A nanobody against a Nocardia glutaredoxin domain-containing protein

The binder covers a patch of this glutaredoxin domain-containing protein from Nocardia where a helix lies beside a strand, with loops at the margins. Leucine and valine side chains form a hydrophobic center, and glutamates flank it. All structures here are computed, and every statement about binding comes from a prediction of the interface, not from an experiment.

Target: MPSRDVELYMHGTPDHPRTAHSLLACRMLAYHGITYTAYDILTDQPARKRAQTASGVGMWPQVFADSEYLGGTEVLTELLRSGQLRSDRNATQP

Starting nanobody: QVQLVESGGGLVQPGRSLRLSCAASGYLSDIVLIAWYRQAPGKQRELVASITKSGITNYADSVKGRFTISRDNGKNTVYLQMNSLKPEDTAVYYCNVPLSGYWGQGTQVTVSS

In silico complex, binder last:
């Protein structure tokens, strides 16, 4: 089963988030078993520009799946709780 | 599977308003995130606005303060109210469930003198 390519553009890293919204985003993704790639927009300027150009917004964190901008931490939380975004492990169980 | 049909586009002068509608064929209340996108000639499709089932909205910076997204689960419809339209708002507008992979024909909005 193909998994979604989830990207998180955040303040800091998953091991050291620098804002509450970035921390919560990391926690929600981990709790729901979502594999993701994180980019620290404080140190990775190309990633910052790439995300801002694709999303059209300057607020962080930004969550993408399959290169599609989904929203920030509050939207992410609602998508995960509903199952509209879910882990590939759960997607493969009958 | 929810099908989404866009309507309400047209040719308008700068500074005028339009309201776009997105009619769903299934229950809209079963969908958490729904969004309006637009694509101008020669450009990539971009997010304009999104709204969650709980009412959390997001807007592209270029439309913030001018556009308002809303959803009416009772009418099974999502709206985009577009005020103070500018020539750069000219595009085909699409309503879509993010990550669904299903894109309709869209509705053309042209803002020109």
């Amino acid at each position: 089963m193909p998994s979604r390519d989830v990207e998180l553009y955040m303040h800091g890293t998953p091991d050291h988030p620098r804002t509450a919204h970035s921390l919560l985003a990391c926690r929600m993704l981990a709790y729901h078993g979502i594999t993701y790639t994180a980019y620290d927009i404080l140190t990775d300027q190309p990633a910052r520009k790439r995300a801002q150009t694709a999303s059209g917004v300057g607020m962080w964190p930004q969550v993408f799946a399959d290169s599609e901008y989904l929203g920030g931490t509050e939207v992410l939380t609602e998508l995960l709780r509903s199952g509209q975004l879910r882990s590939d492990r759960n997607a493969t169980q009958p | 599977q929810v099908q989404l049909v866009e309507s309400g586009g047209g040719l308008v002068q700068p500074g005028r308003s339009l309201r776009l509608s997105c009619a769903a064929s299934g229950y809209l209340s079963d969908i958490v995130l729904i969004a309006w996108y637009r694509q101008a000639p020669g450009k990539q499709r971009e997010l304009v606005a999104s709204i969650t089932k709980s009412g959390i909205t997001n807007y592209a910076d270029s439309v913030k303060g001018r556009f308002t997204i809303s959803r009416d689960n009772g009418k099974n419809t999502v709206y985009l109210q577009m005020n103070s339209l500018k020539p750069e708002d000219t595009a085909v507008y699409y309503c879509n469930v993010p990550l669904s992979g299903y894109w309709g024909q869209g509705t053309q909005v042209t803002v020109s003198s």

Numbering runs sequentially along each chain and follows no antibody scheme. The target's strand carries E68, Y69, L70 and G71, and its helix presents E74, V75, E78, L79 and S82, with Q84 in the loop beyond. The nanobody's CDR1 lies over the hydrophobic center, CDR2 follows the helix, and CDR3 reaches the strand and target R4. Each mutant is built on the best design so far and compared with it.

1. T52I/S54A/N58R, all in CDR2, is predicted to bind much more weakly than the starting design. Binder T52 and S54 both hydrogen bond to target E78, and neither replacement has a hydroxyl to offer. I52 keeps only the packing on target V75, A54 loses steady contact, and R58 merely grazes V75. Binder I56 also leaves target E74. Stripping the carboxylate of its partners is a likely cause, though the three changes are not separated.

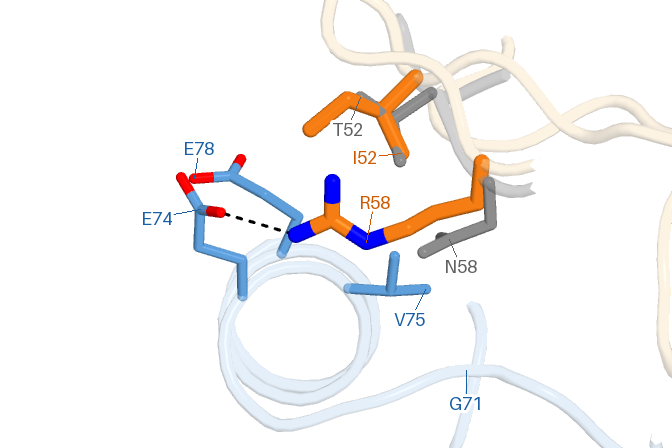
Binder changes T52I and N58R near target E74, V75 and E78, with old side chains in gray, new ones in orange and target residues in blue. Dashes in these pictures mark polar contacts in a single prediction; some don't hold up in repeat predictions, and the text doesn't count them.

2. L33W is predicted to destabilize the complex severely. Binder L33, in CDR1, rests on target L70, V75 and L79. Tryptophan reaches the same three, but the backbone hydrogen bonds from binder 32 and 33 to target Q84 disappear, as does the one from S54 to target E78. The large ring seems to displace the surrounding loops.

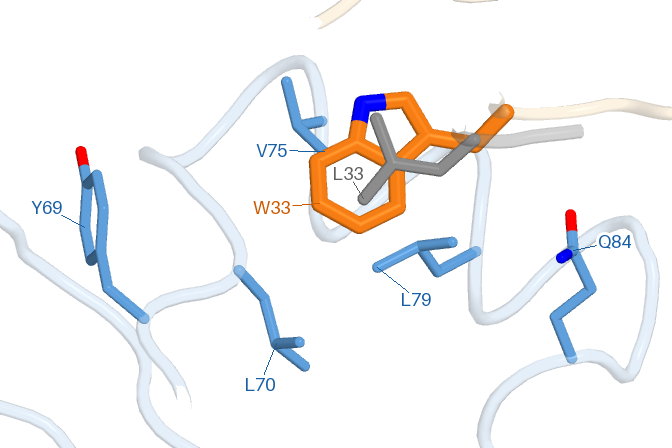
L33W with target L70, V75, L79 and Q84.

3. V32I/I34V/S100R is expected to leave affinity about where it is. I32 keeps valine's packing on target E78, L79 and S82 and adds Q84, while binder L99 loses target A65. Position 34 has no steady contact either way, and R100 in CDR3 only brushes the target. The starting design stays.

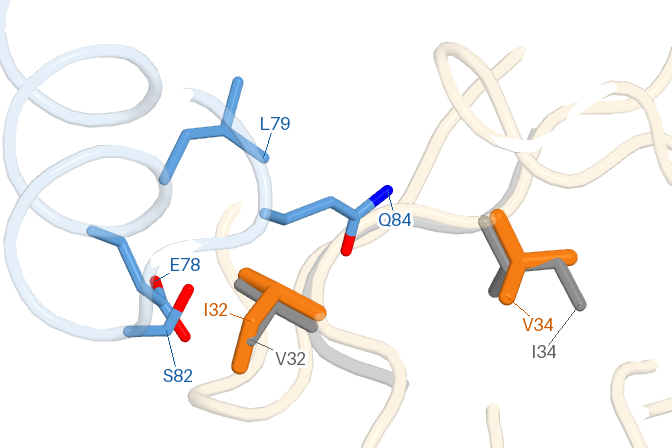
V32I and I34V with target E78, L79, S82 and Q84.

4. D30S/L33F/K53S is predicted to bind far more weakly. Like tryptophan, F33 still touches the hydrophobic center but loses its backbone hydrogen bond to target Q84. Binder 53 and 54 lose their backbone bonds to target E78, and V32 and T52 give up some packing. Position 30 makes no steady contact. The resemblance to mutant 2 suggests that the aromatic ring is a poor fit, although K53S may contribute.

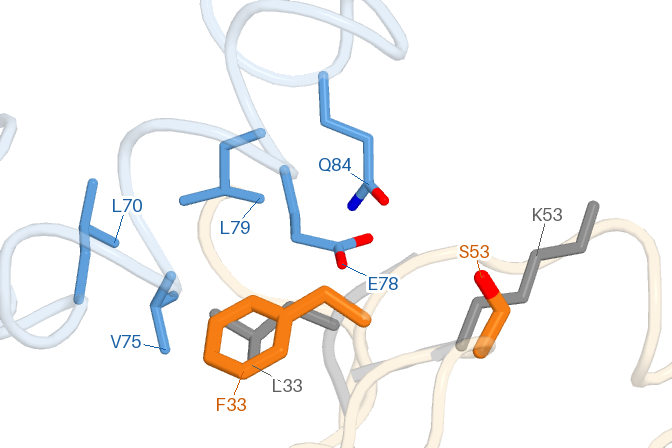
L33F and K53S with target L70, V75, E78, L79 and Q84.

5. With V32R/S54Y/I56Y, affinity is expected to fall sharply. The prediction finds no reliable placement for the binder, so the new contacts cannot be read. Three residues that lay against the target helix have grown, and S54 has lost the small side chain that bonded to target E78. Crowding is plausible, but no single change can be blamed.

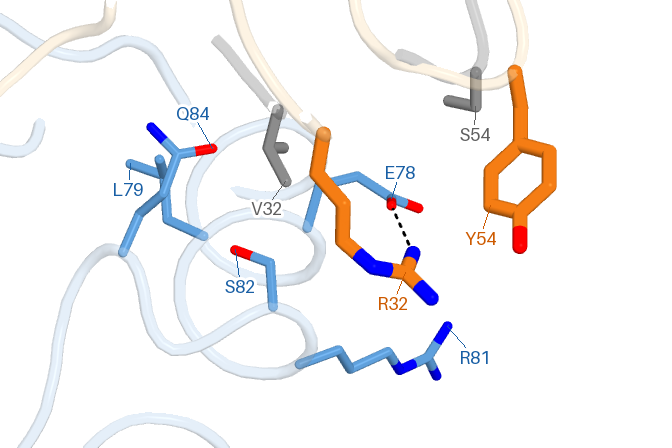
V32R and S54Y with target E78, L79, R81, S82 and Q84.

6. I31E/L33N/P98E is predicted to destabilize the complex greatly, again leaving the binding mode uncertain. Binder I31 and P98 had only marginal contacts. Asparagine puts a polar amide where L33 met the hydrophobic center, and glutamate at 98 in CDR3 would bring negative charge near target E68. Either could be costly.

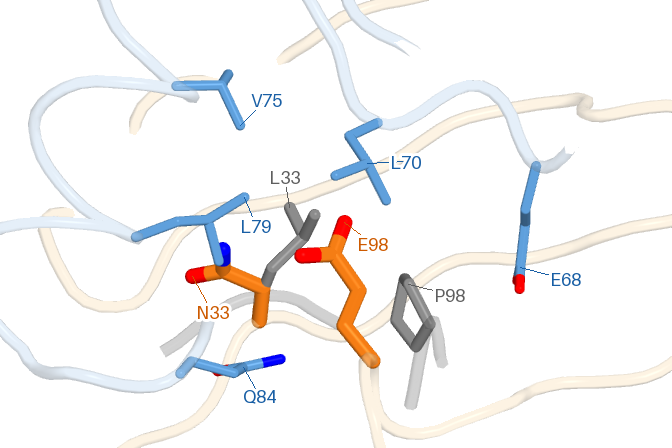
L33N and P98E, laid onto the earlier design's pose, with target E68, L70, V75, L79 and Q84.

7. K53L makes no appreciable difference to predicted binding and is not kept. This CDR2 residue holds target E78 through its backbone, which leucine does equally well. Lysine's charge apparently adds little, despite the nearby glutamate.

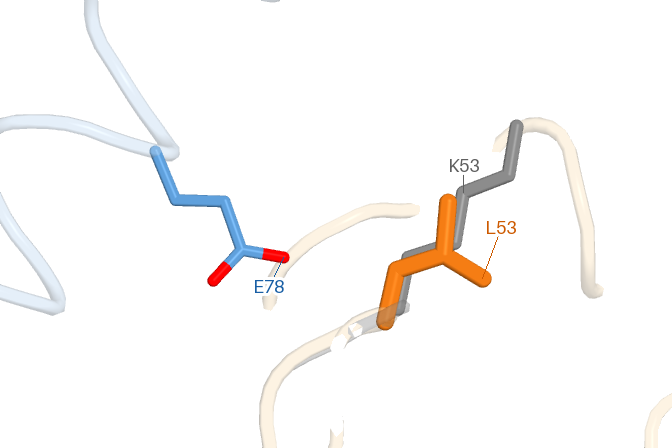
K53L beside target E78.

8. V32S/L33A/K53S is expected to reduce affinity. Binder 32 and 33 keep their backbone hydrogen bonds to target Q84, and S32 adds a bond to the backbone of target E78, but both lose their hydrophobic packing. The backbone bonds from binder 53 and 54 to E78 go as well. Alanine is probably too short to cover target L70, V75 and L79, though it is not tested alone.

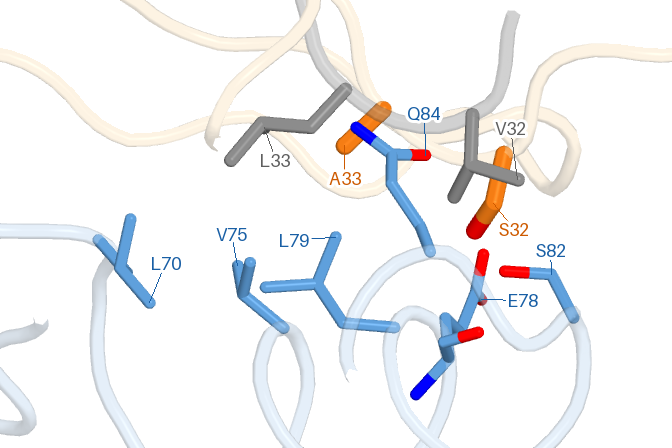
V32S and L33A with target L70, V75, E78, L79, S82 and Q84.

9. For V32S/I34V/K53R, predicted binding is essentially unchanged, and the starting design remains the best so far. S32 gives up valine's packing but retains the backbone bond to target Q84. R53 only skims target E78 and S82, and V34 has no steady contact. Since serine at 32 is tolerated here, the loss in mutant 8 more likely comes from L33A or K53S.

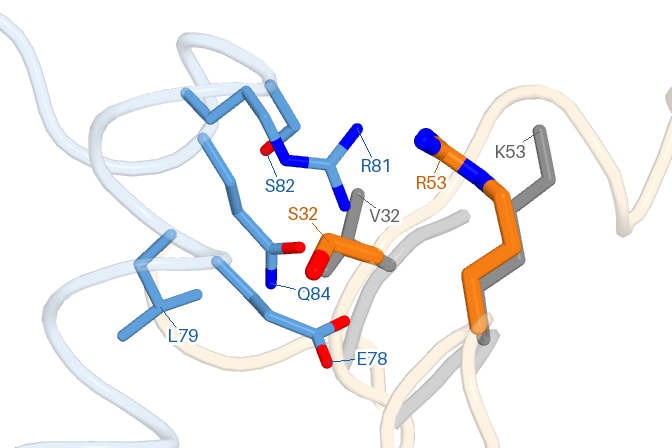
V32S and K53R with target E78, L79, R81, S82 and Q84.

10. V32L is predicted to bind much more weakly. Valine sat against target E78, L79 and S82, and with leucine no dependable model of the complex emerges. Mutants carrying isoleucine or serine here held their ground, so shape may matter more than hydrophobicity. Leucine branches one carbon farther from the backbone and may collide with the helix.

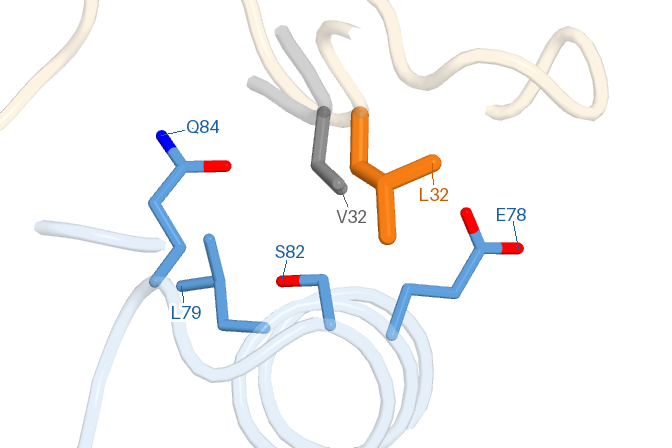
V32L with target E78, L79, S82 and Q84.

11. L99G is expected to reduce affinity drastically. Binder L99 in CDR3 packs against target R4, A65, E68 and L70, and its backbone hydrogen bonds to R4 and E68. Glycine retains only glancing contact, and framework Y37 loses its bond to target E68 too. The leucine probably both fills this space and steadies the loop for backbone bonding.

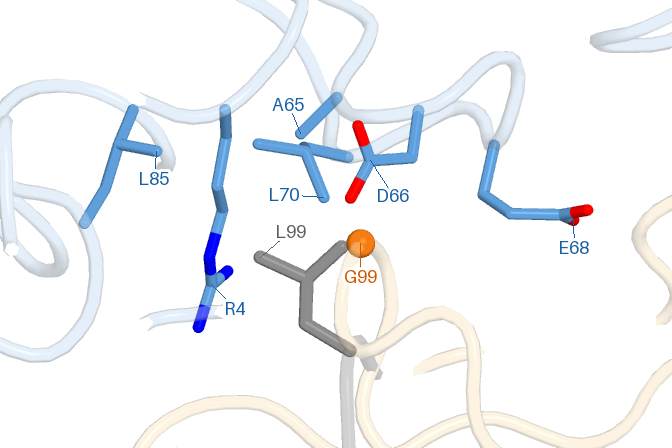
L99G with target R4, A65, E68 and L70.

12. S54Y/Y59I/P98D is predicted to destabilize the complex heavily, and the binder cannot be placed with confidence. Binder Y59 had only slight contact with target V57. The other changes echo mutants 5 and 6, with a bulky ring replacing the serine at target E78 and an acid near target E68. Both are suspects, but neither is isolated.

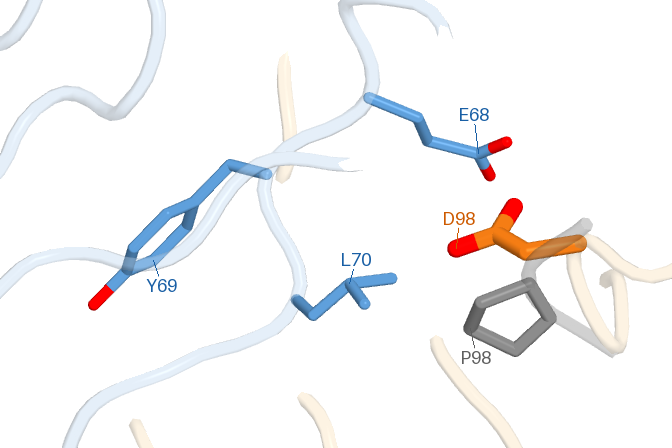
P98D, laid onto the earlier design's pose, with target E68, Y69 and L70.

13. I34M/K53L/P98K is predicted to bind more tightly and becomes the best design so far. Where proline hardly reached the strand, K98 packs on target E68 and hydrogen bonds to the backbone of Y69. The interface shifts: binder L99 gains target L79 and Q84, V32 trades packing on target S82 for Q84, and binder 32 and 33 lose their backbone bonds to Q84. M34 has no steady contact and K53L alone was neutral, so lysine beside the acidic E68 is the likeliest source of the gain. An indirect effect of M34 remains possible.

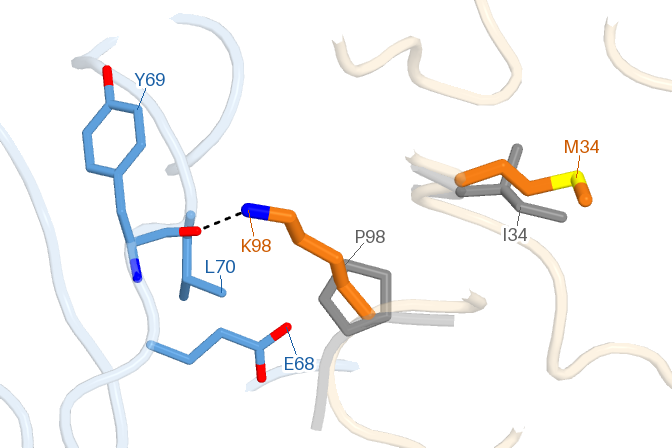
P98K and I34M with target E68, Y69 and L70.

14. I31L, added to mutant 13, is expected to enhance affinity and is carried forward. Neither isoleucine nor leucine at this CDR1 position touches the target steadily in this background, so the contacts do not explain the gain.

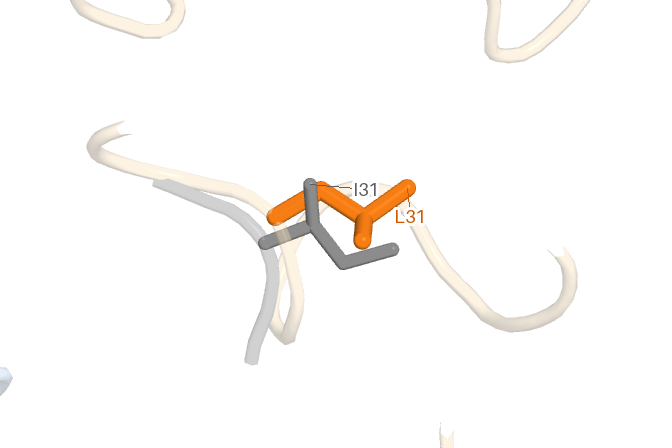
I31L, with no target residue close enough to be drawn.

15. L33I is predicted to bind more weakly than mutant 14. Isoleucine keeps target L70 and L79 but misses V75. Binder I56 picks up V75, while L99 moves off target L79 and Q84 and onto A65. The two isomers are equal in size, so leucine's shape seems to be what lets it span the center without disturbing its neighbors.

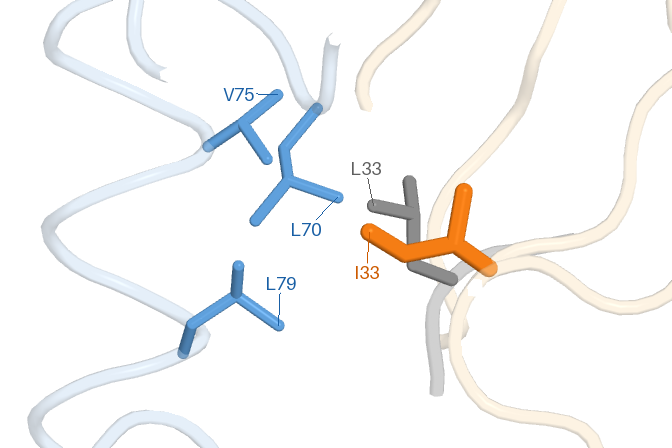
L33I with target L70, V75 and L79.

16. N58I is predicted to stabilize the complex, and this mutant replaces mutant 14 as the best design so far. The asparagine in CDR2 only skirted the target between strand and helix, whereas isoleucine packs on target Y69, G71 and V75. A nonpolar side chain plausibly suits the spot because the glycine leaves room between two hydrophobic neighbors.

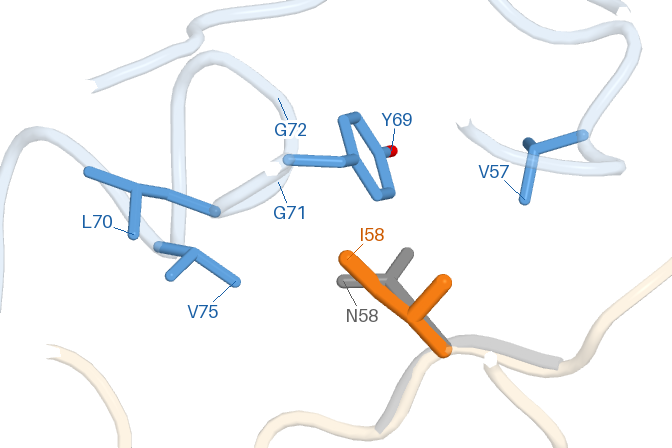
N58I with target Y69, L70, G71, G72 and V75.

17. I56Y leaves the expected affinity about level with mutant 16 and is not adopted. Tyrosine keeps the packing on target E74, adds a hydrogen bond to it and reaches V75. The extra contacts bring no clear benefit, perhaps because a bond at the exposed rim competes with water.

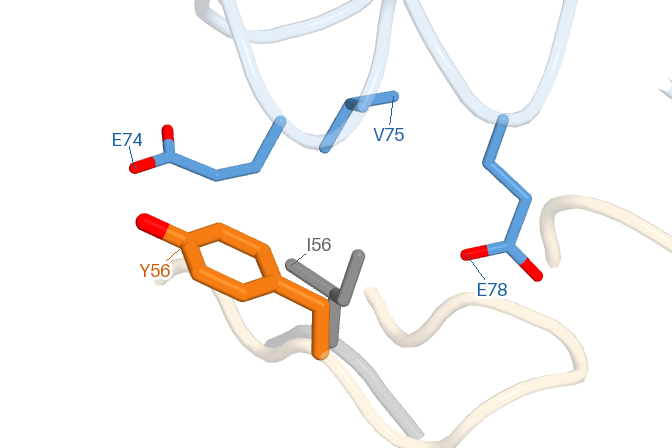
I56Y with target E74, V75 and E78.

The best design overall is mutant 16, which carries I31L/I34M/K53L/N58I/P98K. It is predicted to bind much more tightly than the starting nanobody, with a confidently modelled interface.

Final nanobody: QVQLVESGGGLVQPGRSLRLSCAASGYLSDLVLMAWYRQAPGKQRELVASITLSGITIYADSVKGRFTISRDNGKNTVYLQMNSLKPEDTAVYYCNVKLSGYWGQGTQVTVSS

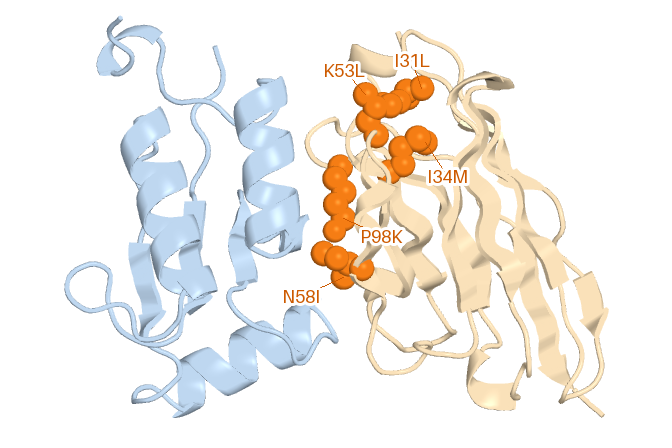
The whole final complex, with the target in pale blue, the binder in pale orange and the side chains that differ from the start as orange spheres.

Against this target, the predictions favor well-fitted aliphatic side chains in the center and polar partners for the flanking glutamates. Binder 33 does best as leucine, covering target L70, V75 and L79, and leucine at 99 anchors CDR3 against target R4 and L70. Isoleucine at 58 extends the packing to target Y69 and G71. Target E78 is well served by the small hydroxyl side chains of binder T52 and S54, together with the backbone of 53 and 54. Lysine at 98 appears to suit target E68 and the backbone of Y69. Leucine at 31 is favored for reasons the contacts leave open, while 53 and 56 allow some variation.

The predictions argue against aromatic rings or isoleucine at 33, leucine at 32 and glycine at 99. On the weaker evidence of combined changes, they also disfavor small or polar residues at 33, arginine at 32, acids at 98, and removing the hydroxyls or adding bulk where 52 and 54 meet target E78.